# Designing a helical minibinder against CheD

Target, the probable chemoreceptor glutamine deamidase CheD from Rheinheimera: MTHSAPVKVLMPGDYQFSVQPLRIQTLLGSCVAMVFWHPKKRIGGMCHYVLPTRKSNADNDARYADEFMRILLKEIEKHGTKPREYQVRLFGAANMFRQLKTTCADTGPDRNQSTELCHSCVNVSCRNRIAAINESRKYGFTVVEADLGGTVYRYVDFMVGTGTTLVRKAQLAALL

Starting binder, 75 residues: DKKKISKLLLKLIKKFEKGEKFSKKDLKTMKKIKKYVKKVDPEYVEEKASMYKKSGLSTDFEDAKSAFAFIIFII

Backbone model:
């Protein structure tokens, strides 16, 4: 059954929400995928955002975490669901360059759960990680998994019908 | 041509994971992918390029491994 499901590939700034079985795939360097799954209704989706926010007053652009969250809230409302009913999984935000020092105090095993903002950090991976956590919690979504940071790229394969999320990681050290 | 660019990127990733060397044709493919992402969001790509240069790495696509690293960095 699942091998016959349609496949959608997300490029940066894409998102997909589905009420039908669907495999949603993406590849992540410093960007973030947010996976949303409603276990009772078996509906959900994924996005691929590139930055936490933009400098313009425009809204409803899934390239930005804050705008995607507003898109998602409208989407789940159409299905009669609330944020707390979804399981959220967060992936990406690789720090490709070990020599590029982050300005955040967010180190060690708790970094995936930090809610502290680093407004002075110029490292996009750090900003994207913090945005993923903060934006998810701001609206009451339940984050059940976070695999963020490191020096790895990630391939994510989400199956809407079963809620299964597969993540394959590989080191980028050989590139530098 | 988003679908075409996605297929080209996946092909490059599979080649890298197999340990195969990138050719000059692969470098041209990487330049196409960079142009596509820049067309989608030029401000984003410029911000990423600035961060990349501050880390002491080149954004000139003279070396296929460096070009591939940059593409992975911007996605």
């Amino acid at each position: 059954m699942t091998h016959s499901a349609p496949v959608k590939v997300l490029m940066p700034g894409d998102y997909q929400f589905s009420v039908q079985p669907l495999r949603i795939q993406t590849l992540l360097g410093s960007c973030v995928a947010m996976v949303f799954w409603h276990p009772k209704k078996r509906i959900g989706g994924m996005c691929h955002y590139v930055l936490p926010t933009r400098k313009s007053n425009a809204d409803n652009d899934a390239r930005y975490a804050d705008e995607f969250m507003r898109i998602l809230l409208k989407e789940i409302e159409k299905h009669g669901t609330k944020p707390r009913e979804y399981q959220v999984r967060l992936f990406g935000a690789a720090n490709m360059f070990r020599q590029l020092k982050t300005t955040c105090a967010d180190t060690g095993p708790d970094r995936n759960q930090s809610t502290e903002l680093c407004h002075s950090c110029v490292n996009v991976s750090c900003r994207n990680r913090i945005a993923a956590i903060n934006e998810s919690r701001k609206y009451g979504f339940t984050v059940v998994e976070a695999d963020l940071g490191g020096t790895v790229y990630r391939y994510v394969d989400f199956m809407v019908g079963t809620g299964t999320t597969l993540v394959r990681k590989a080191q980028l050290a050989a590139l530098l | 041509d988003k679908k075409k660019i996605s297929k080209l990127l996946l092909k490059l990733i599979k080649k890298f994971e197999k340990g195969e060397k990138f050719s000059k044709k692969d470098l041209k493919t990487m330049k196409k992918i960079k142009k596509y992402v820049k067309k989608v969001d030029p401000e984003y790509v410029e911000e990423k390029a600035s961060m990349y240069k501050k880390s002491g790495l080149s954004t000139d696509f003279e070396d296929a491994k460096s070009a591939f690293a940059f593409i992975i960095f911007i996605i």

The target site combines strands bearing Leu27, Tyr153 and Tyr155, loops bearing Met11, Arg63 and Phe97, and helical residues including Val124 and Leu175. Every structure and binding effect here, however plausible, is computed rather than measured. Each step mutates the current lead, initially the starting binder, which has no reliably modelled pose.

## The middle helices

Step 1, Val37Leu/Val40Leu/Lys48Met, greatly increases predicted affinity and becomes the current lead. A defined pose emerges: in binder helix 2, Leu37 rests against target Pro12, while Leu40 grazes target Pro12 and Arg63. In helix 3, Met48 meets target Val124. An uncharged side chain plausibly suits that valine better than lysine does, but the three mutations cannot be credited separately.

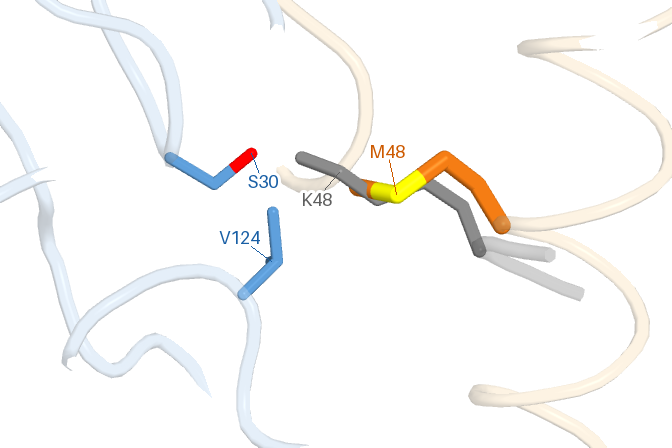
Lys48Met near target Ser30 and Val124, with the old side chain gray, the new one orange and target residues blue. Only one of the repeated predictions is pictured each time, with dashes for its possible hydrogen bonds; only those that persist from model to model count as bonds in the text.

## The outer helices and the target's strands

With Leu10Glu/Asp60Lys in step 2, predicted affinity decreases sharply. Leu10, in binder helix 1, lies against target Leu27 and Tyr155; glutamate only brushes the tyrosine. Binder loop position 60 has no stable contact in either form, so the likelier cause is a charge placed on a nonpolar patch.

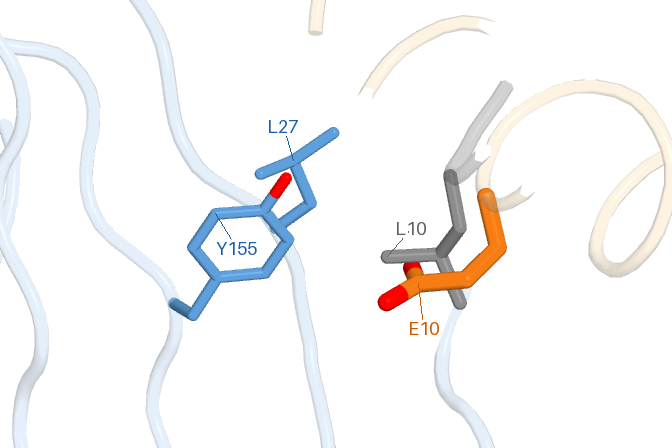
Leu10Glu with target Leu27 and Tyr155.

Step 3, Phe68Ile/Ile72Met/Ile75Val, also brings a large decrease in predicted affinity. In binder helix 4, position 68 loses target Leu175, and position 72 trades packing on target Met96 and Leu172 for glancing contacts. The binder's terminal Ile75 sits against target Pro12 and Leu27, hydrogen bonding to Gly29 and His48; valine merely skims target Ser30. The pose shifts and helix 1 loses contacts too. All three replacements are hydrophobic, suggesting that shape matters as well.

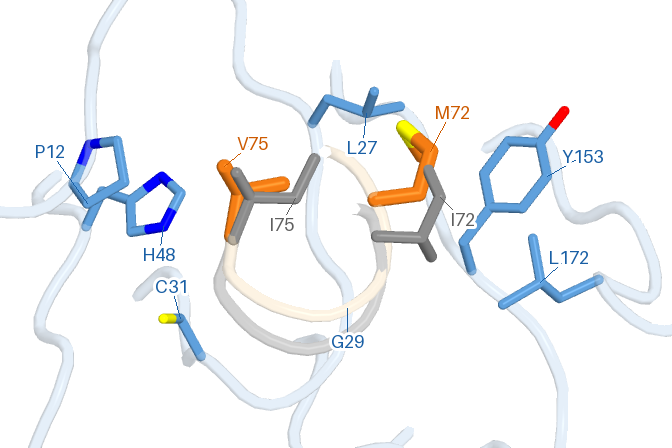
Ile75Val and Ile72Met with target Pro12, Leu27, Gly29, Cys31, His48, Tyr153 and Leu172.

In step 4, Phe16Met/Leu40Met/Asp41Glu, predicted affinity decreases steeply, and no reliable pose remains. In the lead, helix 1's Phe16 covers target Leu172, Ala174 and Leu175, and the binder's loop residue Asp41 forms a salt bridge with target Arg63. Losing the ring or lengthening the acid could be responsible; position 40 has little contact to lose.

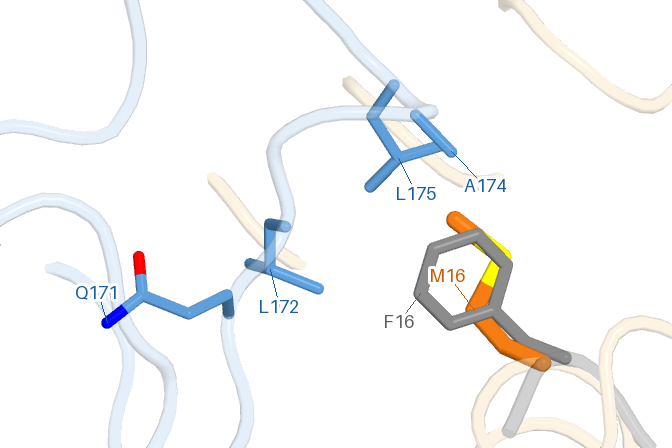
Phe16Met laid onto the earlier pose, with target Gln171, Leu172, Ala174 and Leu175.

Ser6Ala/Leu10Phe, step 5, increases predicted affinity and is carried forward. In binder helix 1, Ser6 hardly reaches target Val9, whereas alanine packs against Val9 and Met11. Phe10 keeps leucine's contacts with target Leu27 and Tyr155 and adds Val9. Together they seem to cover this nonpolar surface more fully.

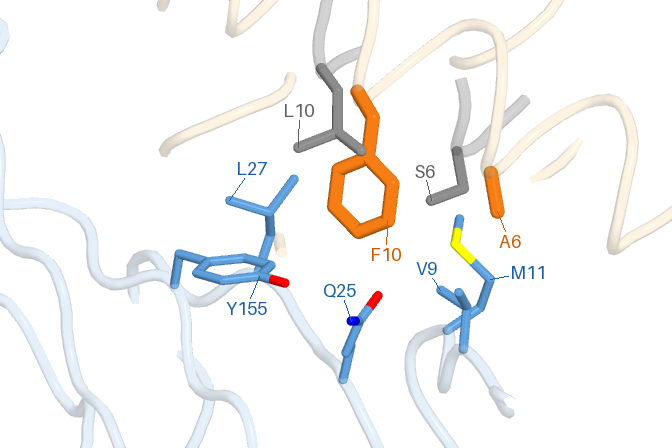
Leu10Phe and Ser6Ala with target Val9, Met11, Gln25, Leu27 and Tyr155.

For step 6, Lys2Met/Phe16Val/Ile74Trp, predicted affinity decreases. Methionine at the start of helix 1 retains contact with target Met11 and removes a charge near target Lys8, but forfeits the salt bridge to target Asp14. Binder Val16 scarcely reaches target Leu175 and loses Tyr153, both covered by phenylalanine. Position 74, in helix 4, only grazes target Cys31 either way, so positions 2 and 16 are the likelier causes.

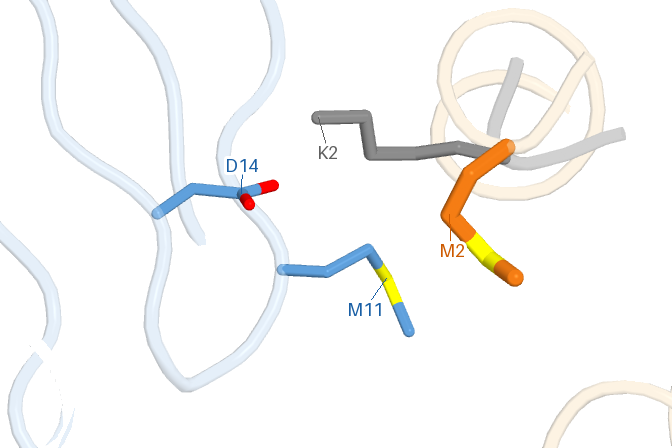
Lys2Met with target Met11 and Asp14.

Step 7 introduces Phe10Ile/Met51Trp/Ile75Gln, and predicted affinity decreases markedly. Binder Ile10 holds none of phenylalanine's contacts. In helix 3, Trp51 moves from target Val124 to Val122 and Asn123. Binder Gln75 keeps target Leu27, adds Leu28 and makes backbone hydrogen bonds with Gly29 and Cys31, but loses Pro12 and His48. The new contacts apparently cannot offset the lost ones.

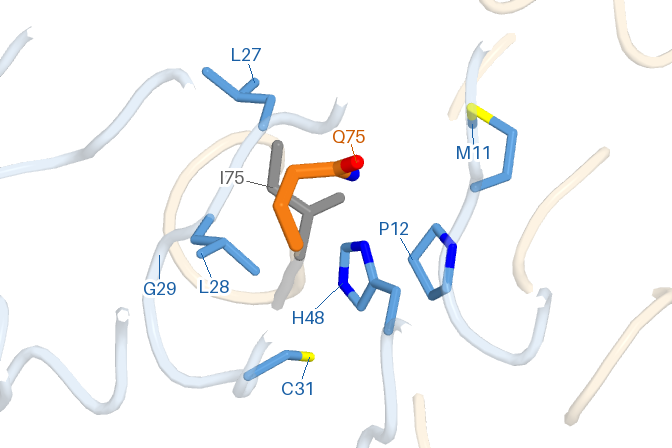
Ile75Gln with target Met11, Pro12, Leu27, Leu28, Gly29, Cys31 and His48.

Lys2Val/Phe16Asn/Ile74Lys, step 8, causes a large decrease in predicted affinity and leaves the pose uncertain. Binder Val2 cannot form a salt bridge with target Asp14, and small, polar Asn16 is probably a poor substitute for a ring against target Tyr153 and Leu175. The same binder positions change as in step 6, so their effects remain entangled.

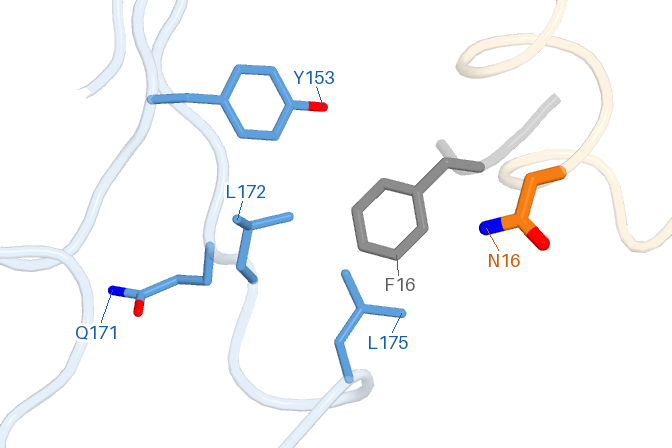
Phe16Asn laid onto the earlier pose, with target Tyr153, Gln171, Leu172 and Leu175.

After Phe10Tyr/Ile72Leu/Ile75Asp in step 9, predicted affinity decreases heavily, again without a dependable pose. The mutations add a hydroxyl at binder position 10, reshape the side chain lying against target Tyr153 and Leu172, and put an acid where isoleucine meets target Pro12 and Leu27. Burying that charge could be costly, though it is not tested alone.

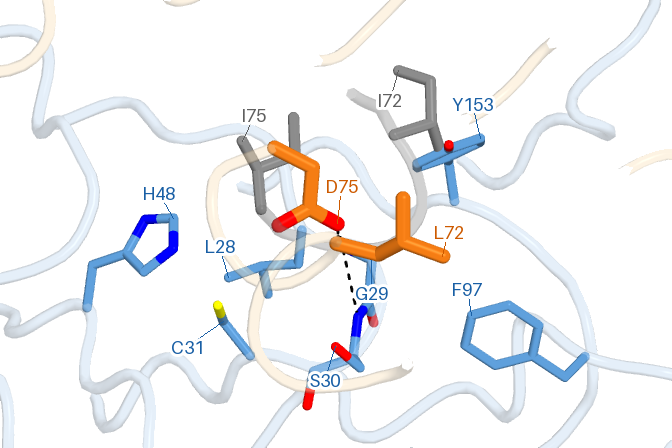
Ile75Asp and Ile72Leu with target Leu28, Gly29, Ser30, Cys31, His48, Phe97 and Tyr153.

## The target's loops and C-terminal end

Step 10, Asp41Glu/Met51Leu/Ala69Trp, strongly decreases predicted affinity, and the pose becomes unreliable. In the lead, helix 4's Ala69 touches target Leu175, where a rigid tryptophan may not fit. The other mutations alter the binder's contacts with target Arg63 and Val124. Asp41Glu recurs from step 4, making it a suspect too.

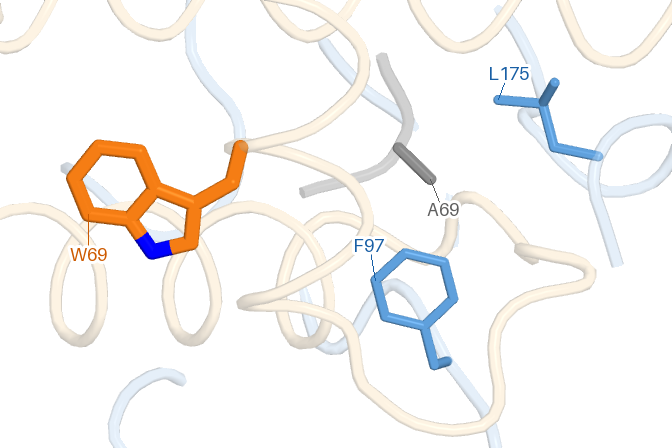
Ala69Trp laid onto the earlier pose, with target Phe97 and Leu175.

With step 11, Lys2Glu/Phe10Glu/Leu57Val, comes a large decrease in predicted affinity and no trustworthy pose. Binder Glu2 would face the like charge of target Asp14, and Glu10 again brings an acid to the nonpolar strand surface. Valine also shortens the binder loop residue that reaches target Phe97 and Leu176.

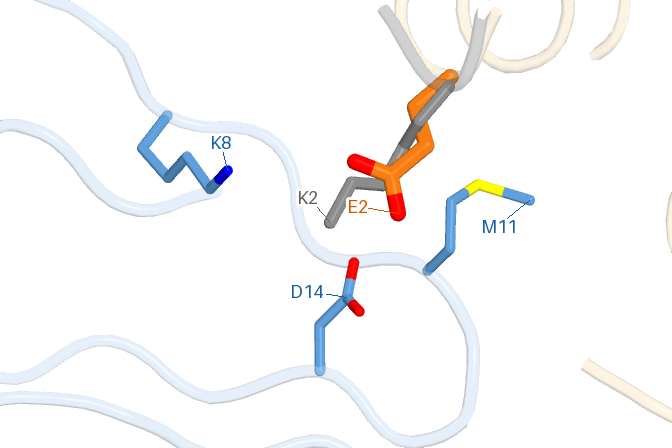
Lys2Glu with target Lys8, Met11 and Asp14.

Step 12 makes Tyr52Phe/Ser55Ala/Ala69Lys; predicted affinity increases, and this becomes the current lead. In binder helix 3, Phe52 preserves the contact with target Phe97, and Ala55 settles against target Gln99, which serine only brushes. Binder Lys69 extends alanine's Leu175 contact to target Phe97 and Leu176, and hydrogen bonds to the Leu175 backbone. A slender, flexible chain with a polar tip may fit where tryptophan would not, although the gain belongs to the trio.

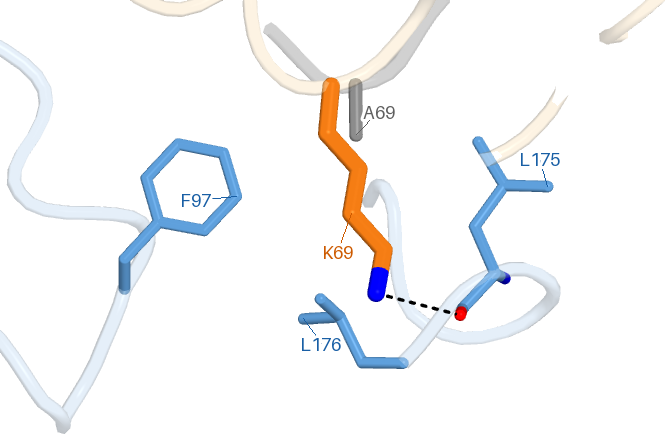
Ala69Lys with target Phe97, Leu175 and Leu176.

Under Tyr44Phe/Leu57Met/Ile72Ser, step 13, predicted affinity decreases substantially and the binder repositions. Helix 3's position 44 leaves target Val50 and Leu51 for Met96, Tyr153 and Leu172, the patch that binder Ile72 occupies in the lead. Binder Ser72 moves to target Pro12 and Val50, and Met57 leaves target Phe97 and Gln99 for Met11. Replacing isoleucine with a small polar residue may remove an anchor for the original orientation.

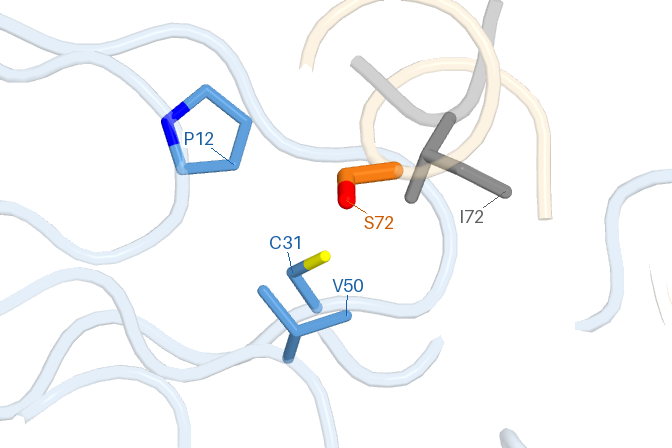
Ile72Ser with target Pro12, Cys31 and Val50, the old binder laid onto the new pose.

Step 14, Leu37Val/Lys69Ala/Ile72Ala, decreases predicted affinity by a wide margin. Binder Val37 no longer holds target Pro12. Ala69 retains only target Leu176, losing the hydrogen bond, and Ala72 retains only target Leu172. All three side chains shrink, probably leaving the interface underpacked.

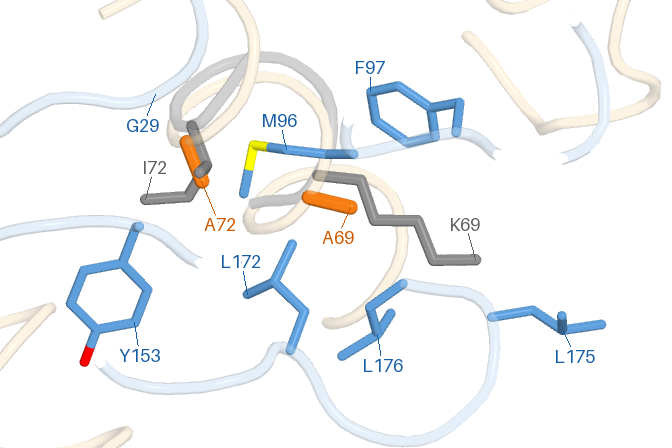
Ile72Ala and Lys69Ala with target Gly29, Met96, Phe97, Tyr153, Leu172, Leu175 and Leu176.

## Around target Tyr153 and Val124

Step 15 combines Phe10Tyr/Glu17Asp/Phe73Val, and predicted affinity decreases sharply. Binder Tyr10 loses target Leu27. In helix 1, Asp17 keeps the salt bridge to target Arg168 but, presumably through shorter reach, loses glutamate's packing and hydrogen bond with target Tyr153. In helix 4, Val73 still hydrogen bonds to target Ser30 and touches Phe97, but exchanges Leu100 and Val124 for Met96 and Leu172. Any of these changes could contribute.

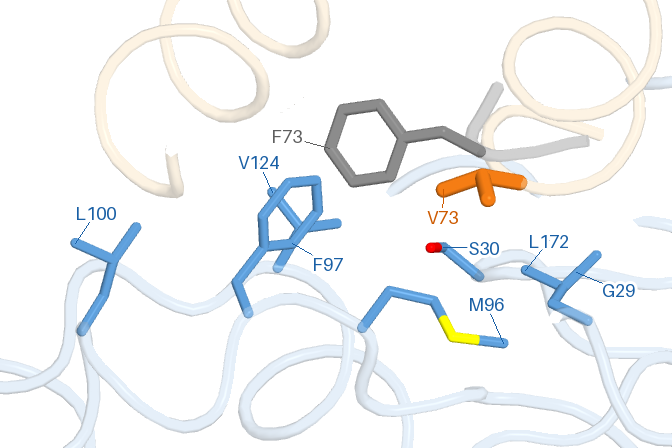
Phe73Val with target Gly29, Ser30, Met96, Phe97, Leu100, Val124 and Leu172.

Glu17Phe/Met51Leu/Ala55Pro, step 16, yields a large decrease in predicted affinity, with no credible pose. Binder Phe17 can provide neither the salt bridge to target Arg168 nor the side-chain hydrogen bond to Tyr153. Leu51 alters the contact with target Val124, and proline may distort binder helix 3 beside target Gln99.

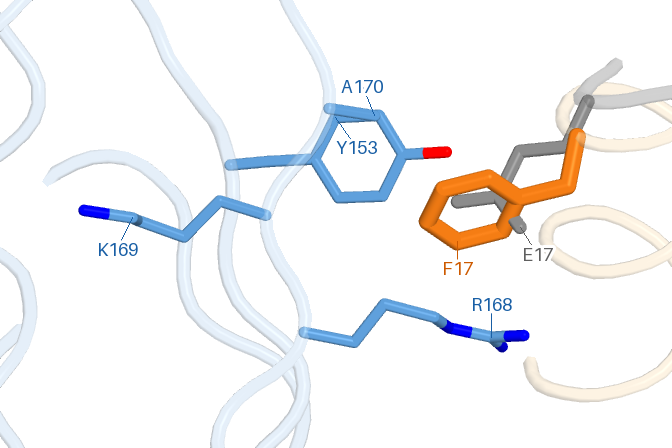
Glu17Phe with target Tyr153, Arg168, Lys169 and Ala170.

## What the target wants

The best design is the lead from step 12, which carries the mutations of steps 1, 5 and 12. It has a confidently modelled interface and far higher predicted affinity than the start.

Its sequence: DKKKIAKLLFKLIKKFEKGEKFSKKDLKTMKKIKKYLKKLDPEYVEEMASMFKKAGLSTDFEDAKSAFKFIIFII

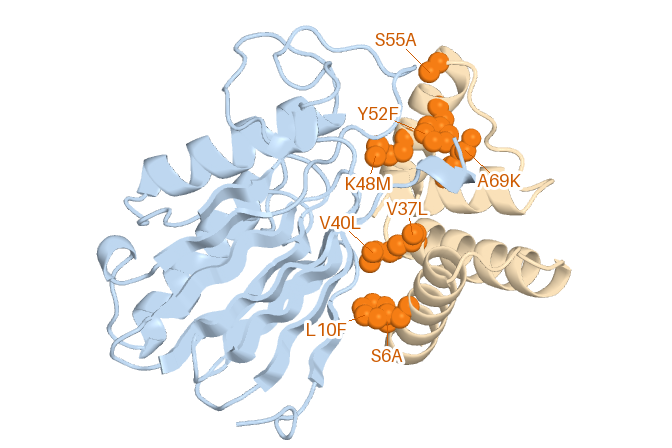
The whole final complex, with the target pale blue, the binder pale orange and side chains that differ from the start as orange spheres.

The predictions favor a broad, closely fitted hydrophobic face, though the combined mutations leave individual contributions uncertain. On binder helix 1, small Ala6 and aromatic Phe10 cover the target's Val9, Met11 and Leu27 patch, while Phe16 spans target Tyr153, Leu172 and Leu175. In the middle, binder Leu37 meets target Pro12, Met48 and Met51 meet Val124, and Phe52 and Leu57 meet Phe97. At the binder's far end, Phe68, Ile72, Phe73 and Ile75 supply bulky nonpolar side chains.

The favored charges have specific partners: binder Lys2 with target Asp14, Glu17 with Arg168 and Tyr153, Asp41 with Arg63, and Lys69 with the Leu175 backbone. The predictions argue against acids at binder positions 2, 10 and 75, smaller side chains at 16, 72 and 73, tryptophan at 69 and proline at 55. Even conservative swaps, such as Phe10Tyr, Asp41Glu and Ile72Leu, appear only in designs with lower predicted affinity.